A phenylalanine on one of the target's strands offers a flat, oily ring to any binder that approaches, with charged side chains scattered nearby. The target is a cupin from unclassified Betaproteobacteria, possibly one domain of the full protein, and the binder is a helical minibinder of 63 residues. All structures and binding effects described here come from computation, and none is a laboratory measurement.

Target: MPNHFSFDEPAPLPEIDFPRPDRLISGNPQRTTWNRYEREGVFAGEWACEVGAWRIEFGPHMHEYFQVISGRCRVTDDNGVTKEYGPGDSFVGGPGLAGTFEVIEPILKRYMIVDRPV

Starting binder: DREALLAKAYKEFVEENPEPADAHIVVKASKFREYLKKKGLEGLANFTSEELAAAEEYVLENQ

Predicted structure:
Amino acid sequence: MPNHFSFDEPAPLPEIDFPRPDRLISGNPQRTTWNRYEREGVFAGEWACEVGAWRIEFGPHMHEYFQVISGRCRVTDDNGVTKEYGPGDSFVGGPGLAGTFEVIEPILKRYMIVDRPV
Amino acid sequence: DREALLAKAYKEFVEENPEPADAHIVVKASKFREYLKKKGLEGLANFTSEELAAAEEYVLENQ
């Protein structure tokens, strides 16, 4: 794996999944992941999702940054704090984040995830 | 049977490592891969996303 690269390079084969039925709130959105980087608990790539909502919970070592490229999402934590993200907006979530991830308009985001003990 | 072995291993993995509500598939796959290697099942660590999805579905349907 190269030590640097551009997301303008050809995308890898996508990985497709759906929210677990026991965590699903609305819709049945297909999620598509193009994971471009994976090393030592660090992941980076692109992610697309259809309209829908499901419960999320970050583990004790998980951090995520993403920037929305197109579409719109909303994150509501279990304390009732809600924030929306549209094109150009950035999100940071850290360990223990629990709540709801909602896709309001079909979304494409670019992410970096760190999930490793320190 | 590879499918059955993956489903059994995945069930044990989630019991020992309660999954956050919905981790990204790449994080989940990475953790499960490391689990398989730790358990001496590295021959299964080359699973595809389709195989992982099938294992998860089987576990959820048979709980």

At the outset, the binder's third helix lays Val26, Val27 and Ser30 against that ring, the target's Phe43. The binder's His24, in the preceding loop, hydrogen bonds to the target's Glu64, while its second and fourth helices meet the target's Arg23 and Arg20, respectively. Each step mutates the working design, meaning the best binder so far, and is compared with it.

What happens when the binder's alanine 4 is changed to lysine? The mutation is predicted to be tolerated. This position lies in the first helix, and neither side chain makes steady contact with the target, so the added charge has no partner there. Alanine stays.

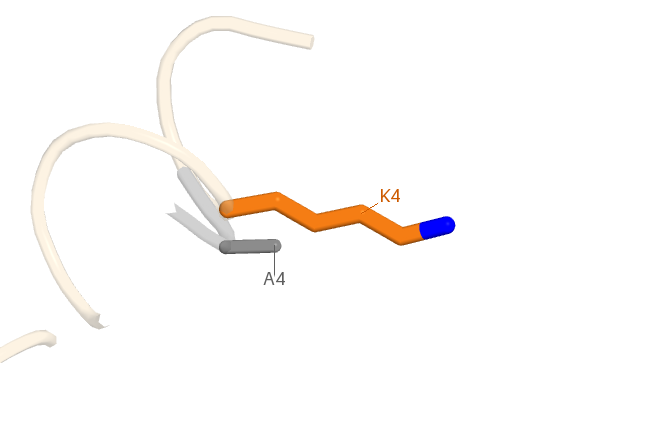
Alanine 4 to lysine, with no target residue near enough to draw; close-ups show the old side chain in gray, the new one in orange and target residues in blue. The close-ups each come from a single predicted structure, whose polar contacts are dashed; the text follows the consensus of the predictions, so the two can differ.

How does alanine 29 to lysine, in the third helix, compare? It is predicted to be advantageous. Alanine has no steady target contact, whereas lysine packs against the target's Glu15 and forms a salt bridge with it. The binder's Ser49 also gains a hydrogen bond to Glu15. A long, positive side chain probably pays here because an acid lies within reach. Lys29 joins the working design.

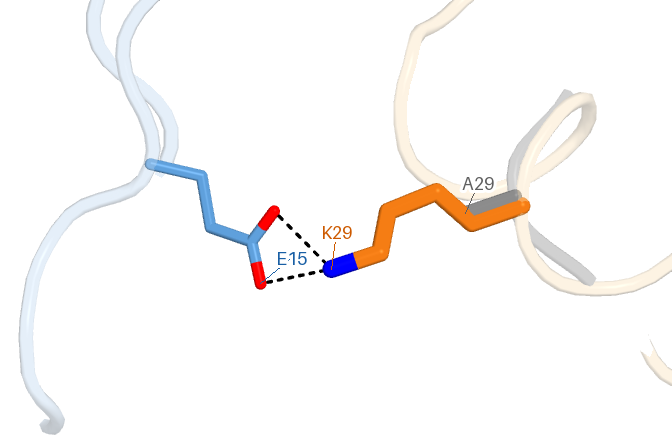
Alanine 29 to lysine, with the target's Glu15.

What about histidine 24 to glutamine, in the binder's loop? The step scores about level with the working design. Histidine hydrogen bonds to the target's Glu64 and rests on Met62 and Ile113. Glutamine keeps Ile113 but trades the others for the target's Trp47 and Tyr111, and the binder's Val27 gains contact with Ile113. The exchange seems to be an even one, and histidine remains.

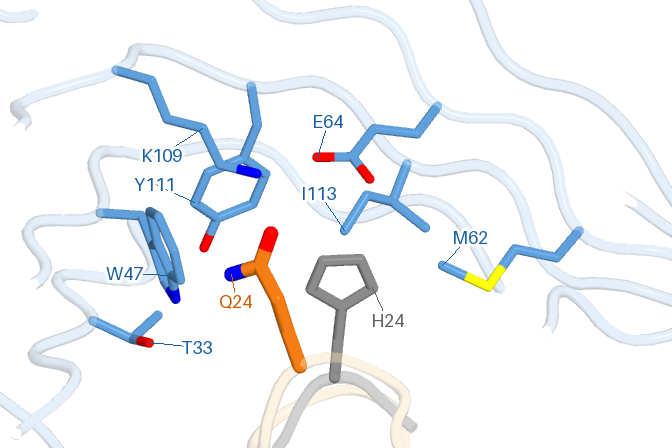
Histidine 24 to glutamine, with target residues including Trp47, Met62, Glu64, Tyr111 and Ile113.

What comes of pairing aspartate 22 to glutamate with isoleucine 25 to threonine? Together they are predicted to be tolerated. In the second helix, the longer acid stays against the target's Arg23 and switches its salt bridge from Arg31 to Arg20, but lies near the like-charged Glu57. In the third helix, threonine loses isoleucine's contact with the target's Thr33 and adds a hydrogen bond to Asp17. Gains and losses may cancel, and neither mutation is kept.

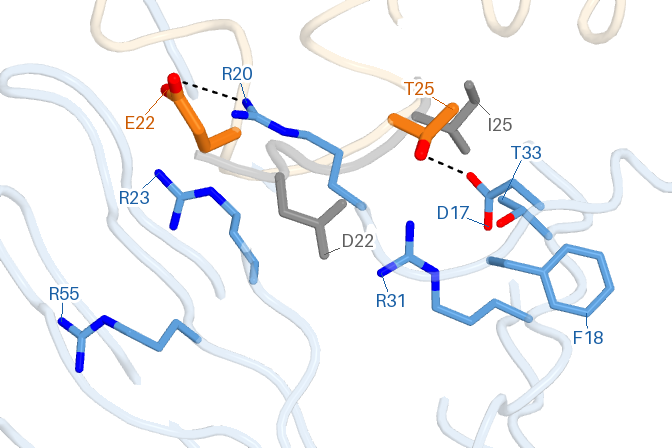
Aspartate 22 to glutamate and isoleucine 25 to threonine, with target residues including Asp17, Arg20, Arg23, Arg31 and Thr33.

Does serine 30 to alanine make a difference? This third-helix mutation is predicted to be tolerated. Both small side chains sit against the target's Phe43, which suggests that the hydroxyl is dispensable for that contact. The working design keeps serine.

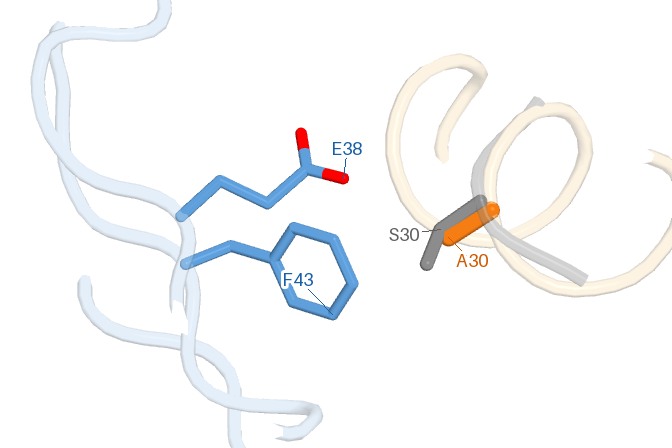
Serine 30 to alanine, with the target's Glu38 and Phe43.

And valine 26 to leucine, a turn earlier on the same helix? It scores below the working design. Valine nestles against the target's Asn35 and Phe43, and leucine retains both while reaching Thr33 and Tyr111 as well. The added contacts do not explain the decline, though the larger side chain may crowd a spot that valine already fills. Valine stays.

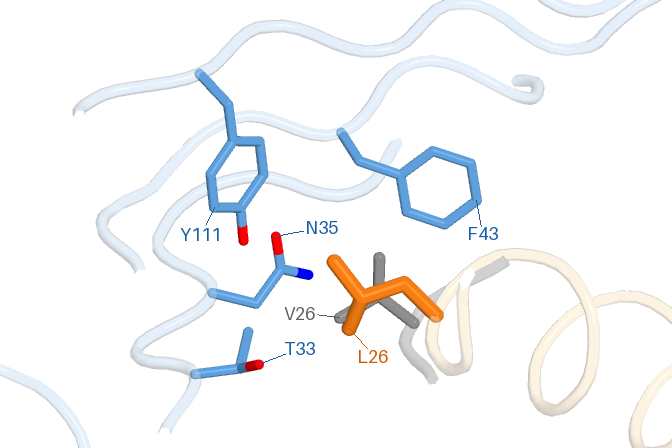
Valine 26 to leucine, with the target's Thr33, Asn35, Phe43 and Tyr111.

How does the fourth helix respond to changing glutamate 56 to phenylalanine? The mutation is predicted to be damaging. Glutamate lies against the target's Arg20, a natural partner for an acid, while the ring finds no steady contact. The binder's Asp22 gains a hydrogen bond to the backbone of Arg20, but this apparently fails to compensate. Glutamate is retained.

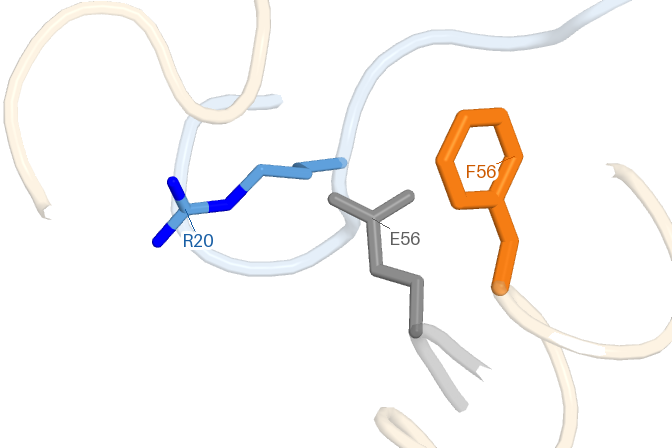
Glutamate 56 to phenylalanine, with the target's Arg20.

What follows from valine 14 to leucine together with proline 20 to methionine? The pair scores above the working design. In the first helix, leucine just grazes the target's Arg20, where valine had no steady contact. In the second, proline's contact with the target's Glu57 gives way to methionine's light touch on Asp115. The binder's Glu19 settles onto the target's Gly59 and Pro60, while its Lys31 and Arg33 lose salt bridges to the target's Asp115 and Glu38. These shifts offer no clear explanation, and neither mutation can take the credit alone. Both are carried forward.

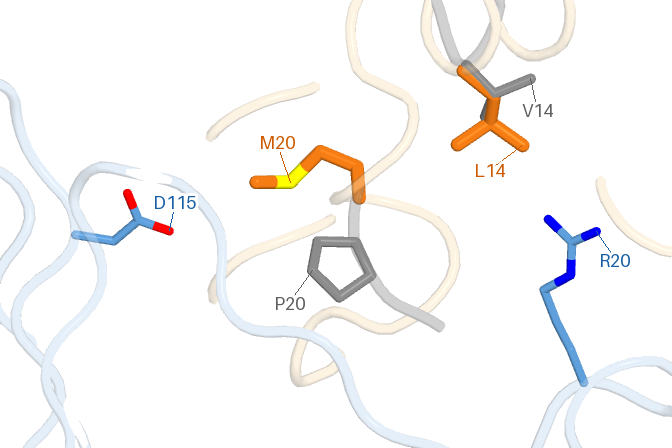
Valine 14 to leucine and proline 20 to methionine, with the old binder laid onto the new pose and the target's Arg20 and Asp115 drawn.

Where does isoleucine 25 to asparagine leave the binder? It falls below the working design. Both residues lie against the target's Asp17, and asparagine adds a hydrogen bond, as threonine did. Among other shifts, the binder's Val27 and Lys31 slip off the target's Ile113 and Asp115. The polar bond may be too little return for the nonpolar surface given up, some of which threonine retained. The mutation is dropped.

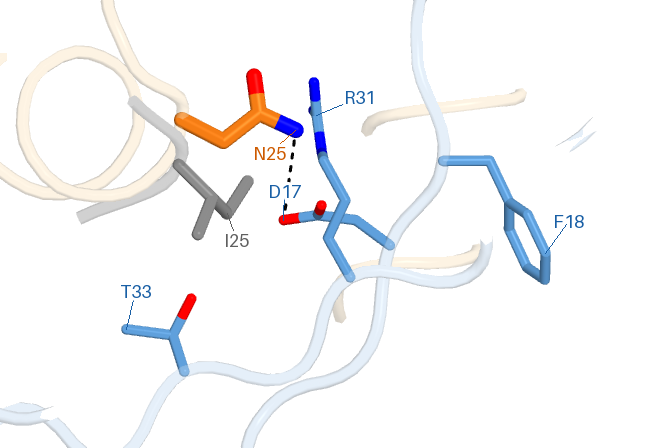
Isoleucine 25 to asparagine, with the target's Asp17, Phe18, Arg31 and Thr33.

What is the effect of leucine 60 to lysine, in the fourth helix? It is predicted to be damaging. Leucine rests on the nonpolar ring of the target's Pro21, whereas lysine holds no steady contact. Losing that packing, and perhaps bringing positive charge toward the target's Arg20, could account for the result. The working design is unchanged.

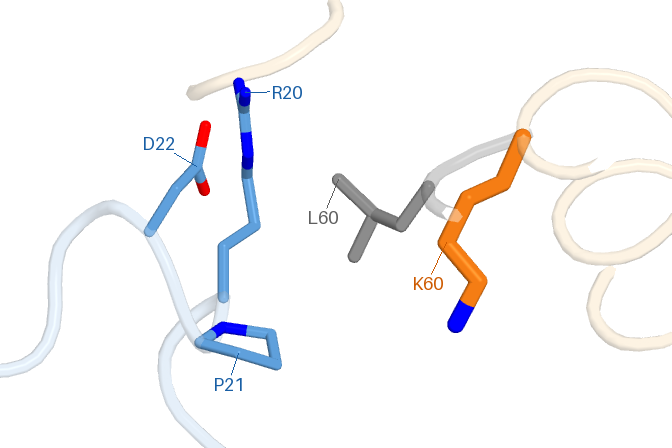
Leucine 60 to lysine, with the target's Arg20, Pro21 and Asp22.

How does the binder fare with aspartate 22 to isoleucine? This step scores below the working design. Aspartate forms a salt bridge with the target's Arg23, despite sitting near the negative Glu57. Isoleucine removes that repulsion and packs against the target's Arg23, Ile56 and Glu57, but cannot pair with a charge. Since glutamate was tolerated in its earlier pairing, an acid seems to suit these arginine-rich surroundings. Aspartate stays.

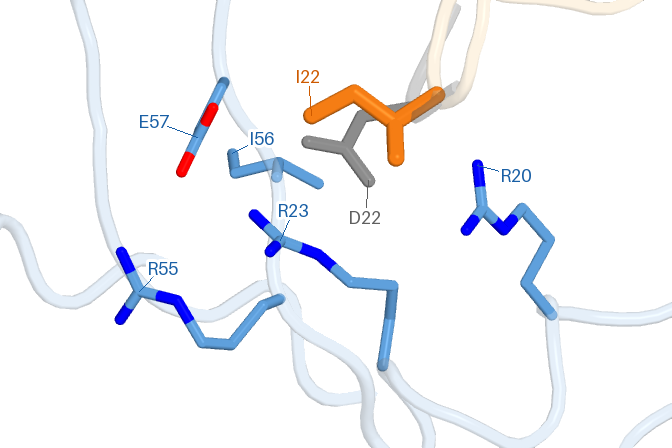
Aspartate 22 to isoleucine, with target residues including Arg23, Ile56 and Glu57.

What does serine 49 to phenylalanine do in the fourth helix? The mutation is predicted to be damaging. Serine hydrogen bonds to the target's Glu15, while phenylalanine gives up that bond and leans on neighbouring Ile16. The binder's Val27 also loses the target's Ile113. A small polar group probably fits beside this acid more comfortably than a bulky ring, and serine remains.

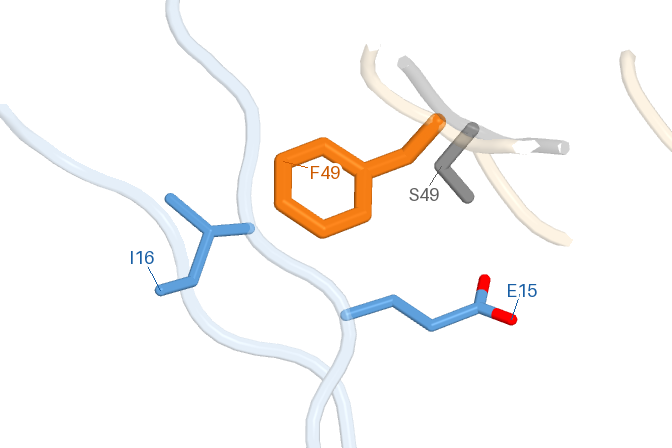
Serine 49 to phenylalanine, with the target's Glu15 and Ile16.

What if the binder's glutamate 56 is changed to methionine? The result scores below the working design. Here glutamate both packs against the target's Arg20 and forms a salt bridge with it. Methionine is long and flexible too, but uncharged, and makes no steady contact. Phenylalanine lost the same partner, so charge is probably what holds this side chain against the arginine. Glutamate stays.

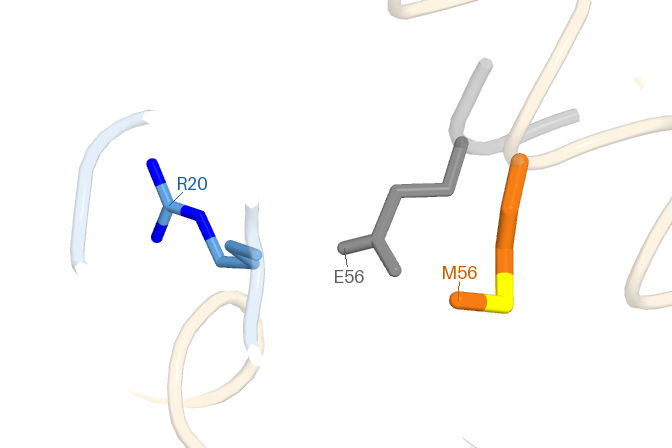
Glutamate 56 to methionine, with the target's Arg20.

How does histidine 24 to glutamine play out in the current working design? Once again it is predicted to be tolerated. Glutamine preserves histidine's contact with the target's Ile113 and adds packing and a hydrogen bond with Tyr111. Meanwhile, the binder's Asp22 trades its salt bridge with the target's Arg23 for a hydrogen bond to the backbone of Arg20. Either polar residue appears able to find partners here, and histidine is kept.

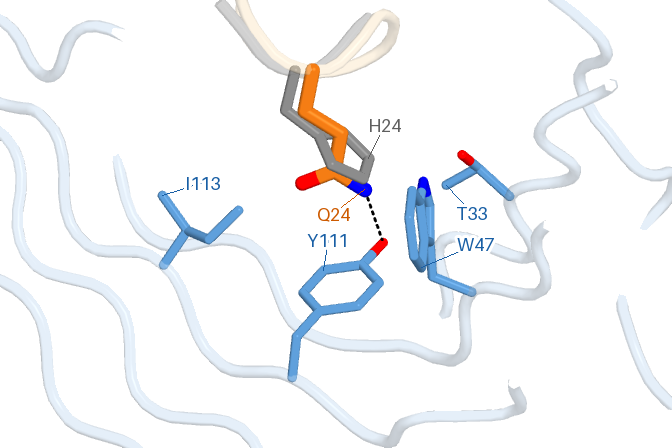
Histidine 24 to glutamine, with the target's Thr33, Trp47, Tyr111 and Ile113.

And what of the binder's isoleucine 25 to phenylalanine? It scores far above the working design. Isoleucine rests on the target's Asp17, while the ring spans both Asp17 and Glu15. Next door, the binder's His24 gains packing against the target's Phe58 and Met62. Acidic side chains have carbon stems that a ring can cover, and broad coverage of this strand seems to matter more than the hydrogen bond offered by threonine or asparagine. Phe25 enters the working design.

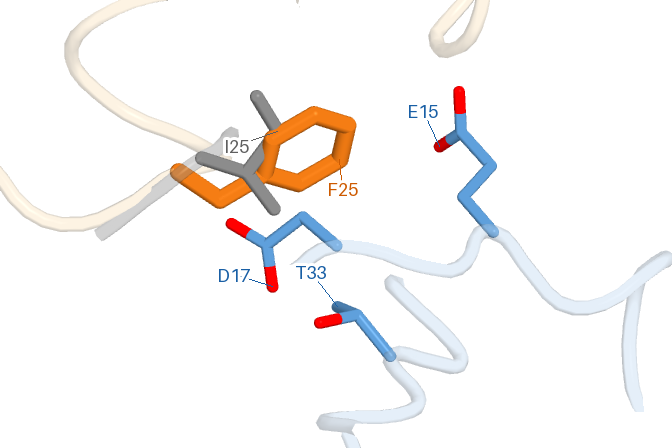
Isoleucine 25 to phenylalanine, with the target's Glu15, Asp17 and Thr33.

What results from combining leucine 14 to glutamine with histidine 24 to isoleucine? The pair is predicted to be severely damaging, and the binder can no longer be placed on the target with confidence. Beforehand, Leu14 only brushes the target's Arg20, while His24 hydrogen bonds to the target's Glu64 amid Phe58, Met62 and Ile113. Isoleucine lacks the polar group that histidine and glutamine share, making it a plausible cause, but the two mutations cannot be separated. Both are discarded.

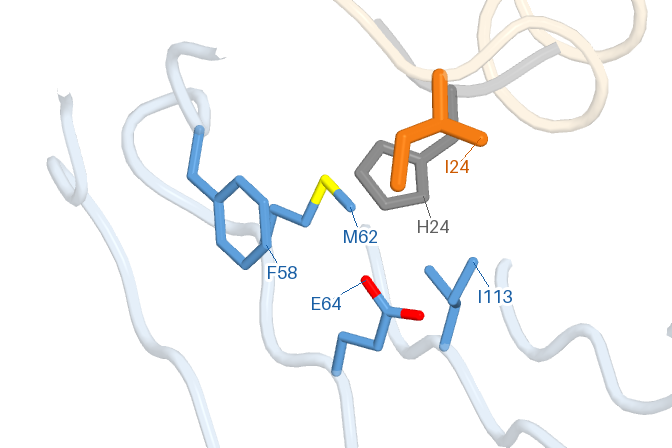
Histidine 24 to isoleucine, with the target's Phe58, Met62, Glu64 and Ile113.

How do serine 49 to aspartate and leucine 60 to arginine perform together? They score far below the working design, and the modelled placement is too uncertain to read new contacts from. Serine lightly touches the target's Glu15 and Ile16, and leucine sits on its Pro21. Each mutation could bring like charges together, aspartate near the target's Glu15 and arginine near its Arg20, though neither can be blamed alone. Neither is kept.

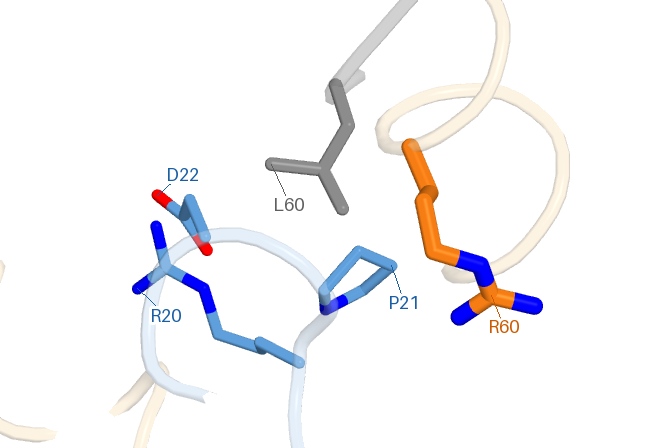
Leucine 60 to arginine, with the target's Arg20, Pro21 and Asp22.

What happens with the binder's leucine 60 to valine? The mutation is predicted to be advantageous. Leucine touches the target's Pro21, whereas valine fits against its Arg20, Pro21 and Asp22. The binder's terminal Gln63 gains hydrogen bonds to that same arginine and aspartate, although its Glu56 loses the salt bridge to Arg20. A compact nonpolar side chain may let the helix end settle closer, as the long, charged lysine and arginine would not. Val60 is carried forward.

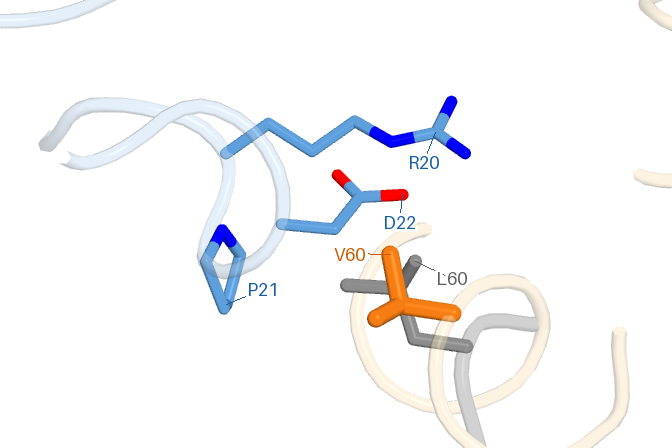
Leucine 60 to valine, with the target's Arg20, Pro21 and Asp22.

This binder, carrying Leu14, Met20, Phe25, Lys29 and Val60, is the best overall. It scores far above the starting design, and its interface is predicted with confidence.

Final binder: DREALLAKAYKEFLEENPEMADAHFVVKKSKFREYLKKKGLEGLANFTSEELAAAEEYVVENQ

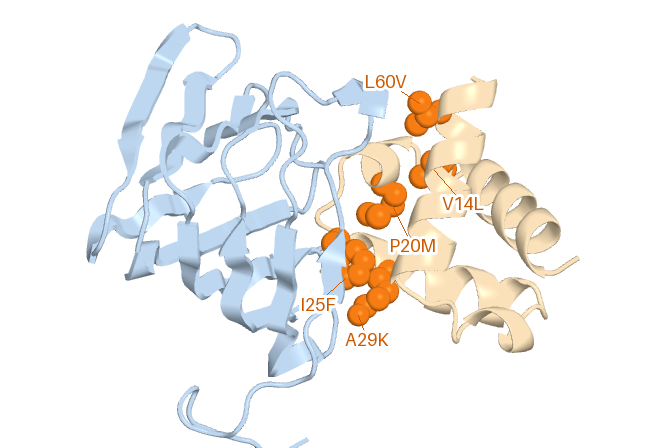
The whole final complex, with the target in pale blue, the binder in pale orange and the side chains that differ from the start as orange spheres.

What, then, does this target want from a binder? The predictions favor modest side chains against its Phe43: valines at binder positions 26 and 27, and serine or alanine at 30. Along the strand bearing the target's Glu15 and Asp17, they favor an aromatic ring at binder position 25, a lysine at 29 to pair with Glu15, and a small serine at 49. Binder position 24 suits a side chain that can both pack near the target's Ile113 and hydrogen bond, either histidine or glutamine. Around the target's Arg20, Pro21 and Arg23, the preference is for acids at binder positions 22 and 56 and a compact valine at 60. Leucine 14 and methionine 20 are supported only as a pair.

The predictions argue against extra bulk at binder positions 26 and 49, asparagine at 25, nonpolar replacements for the acids at 22 and 56, and positive charge at 60. Touching more of the target is not enough in itself, since the side chain's size and charge also have to suit the spot it reaches.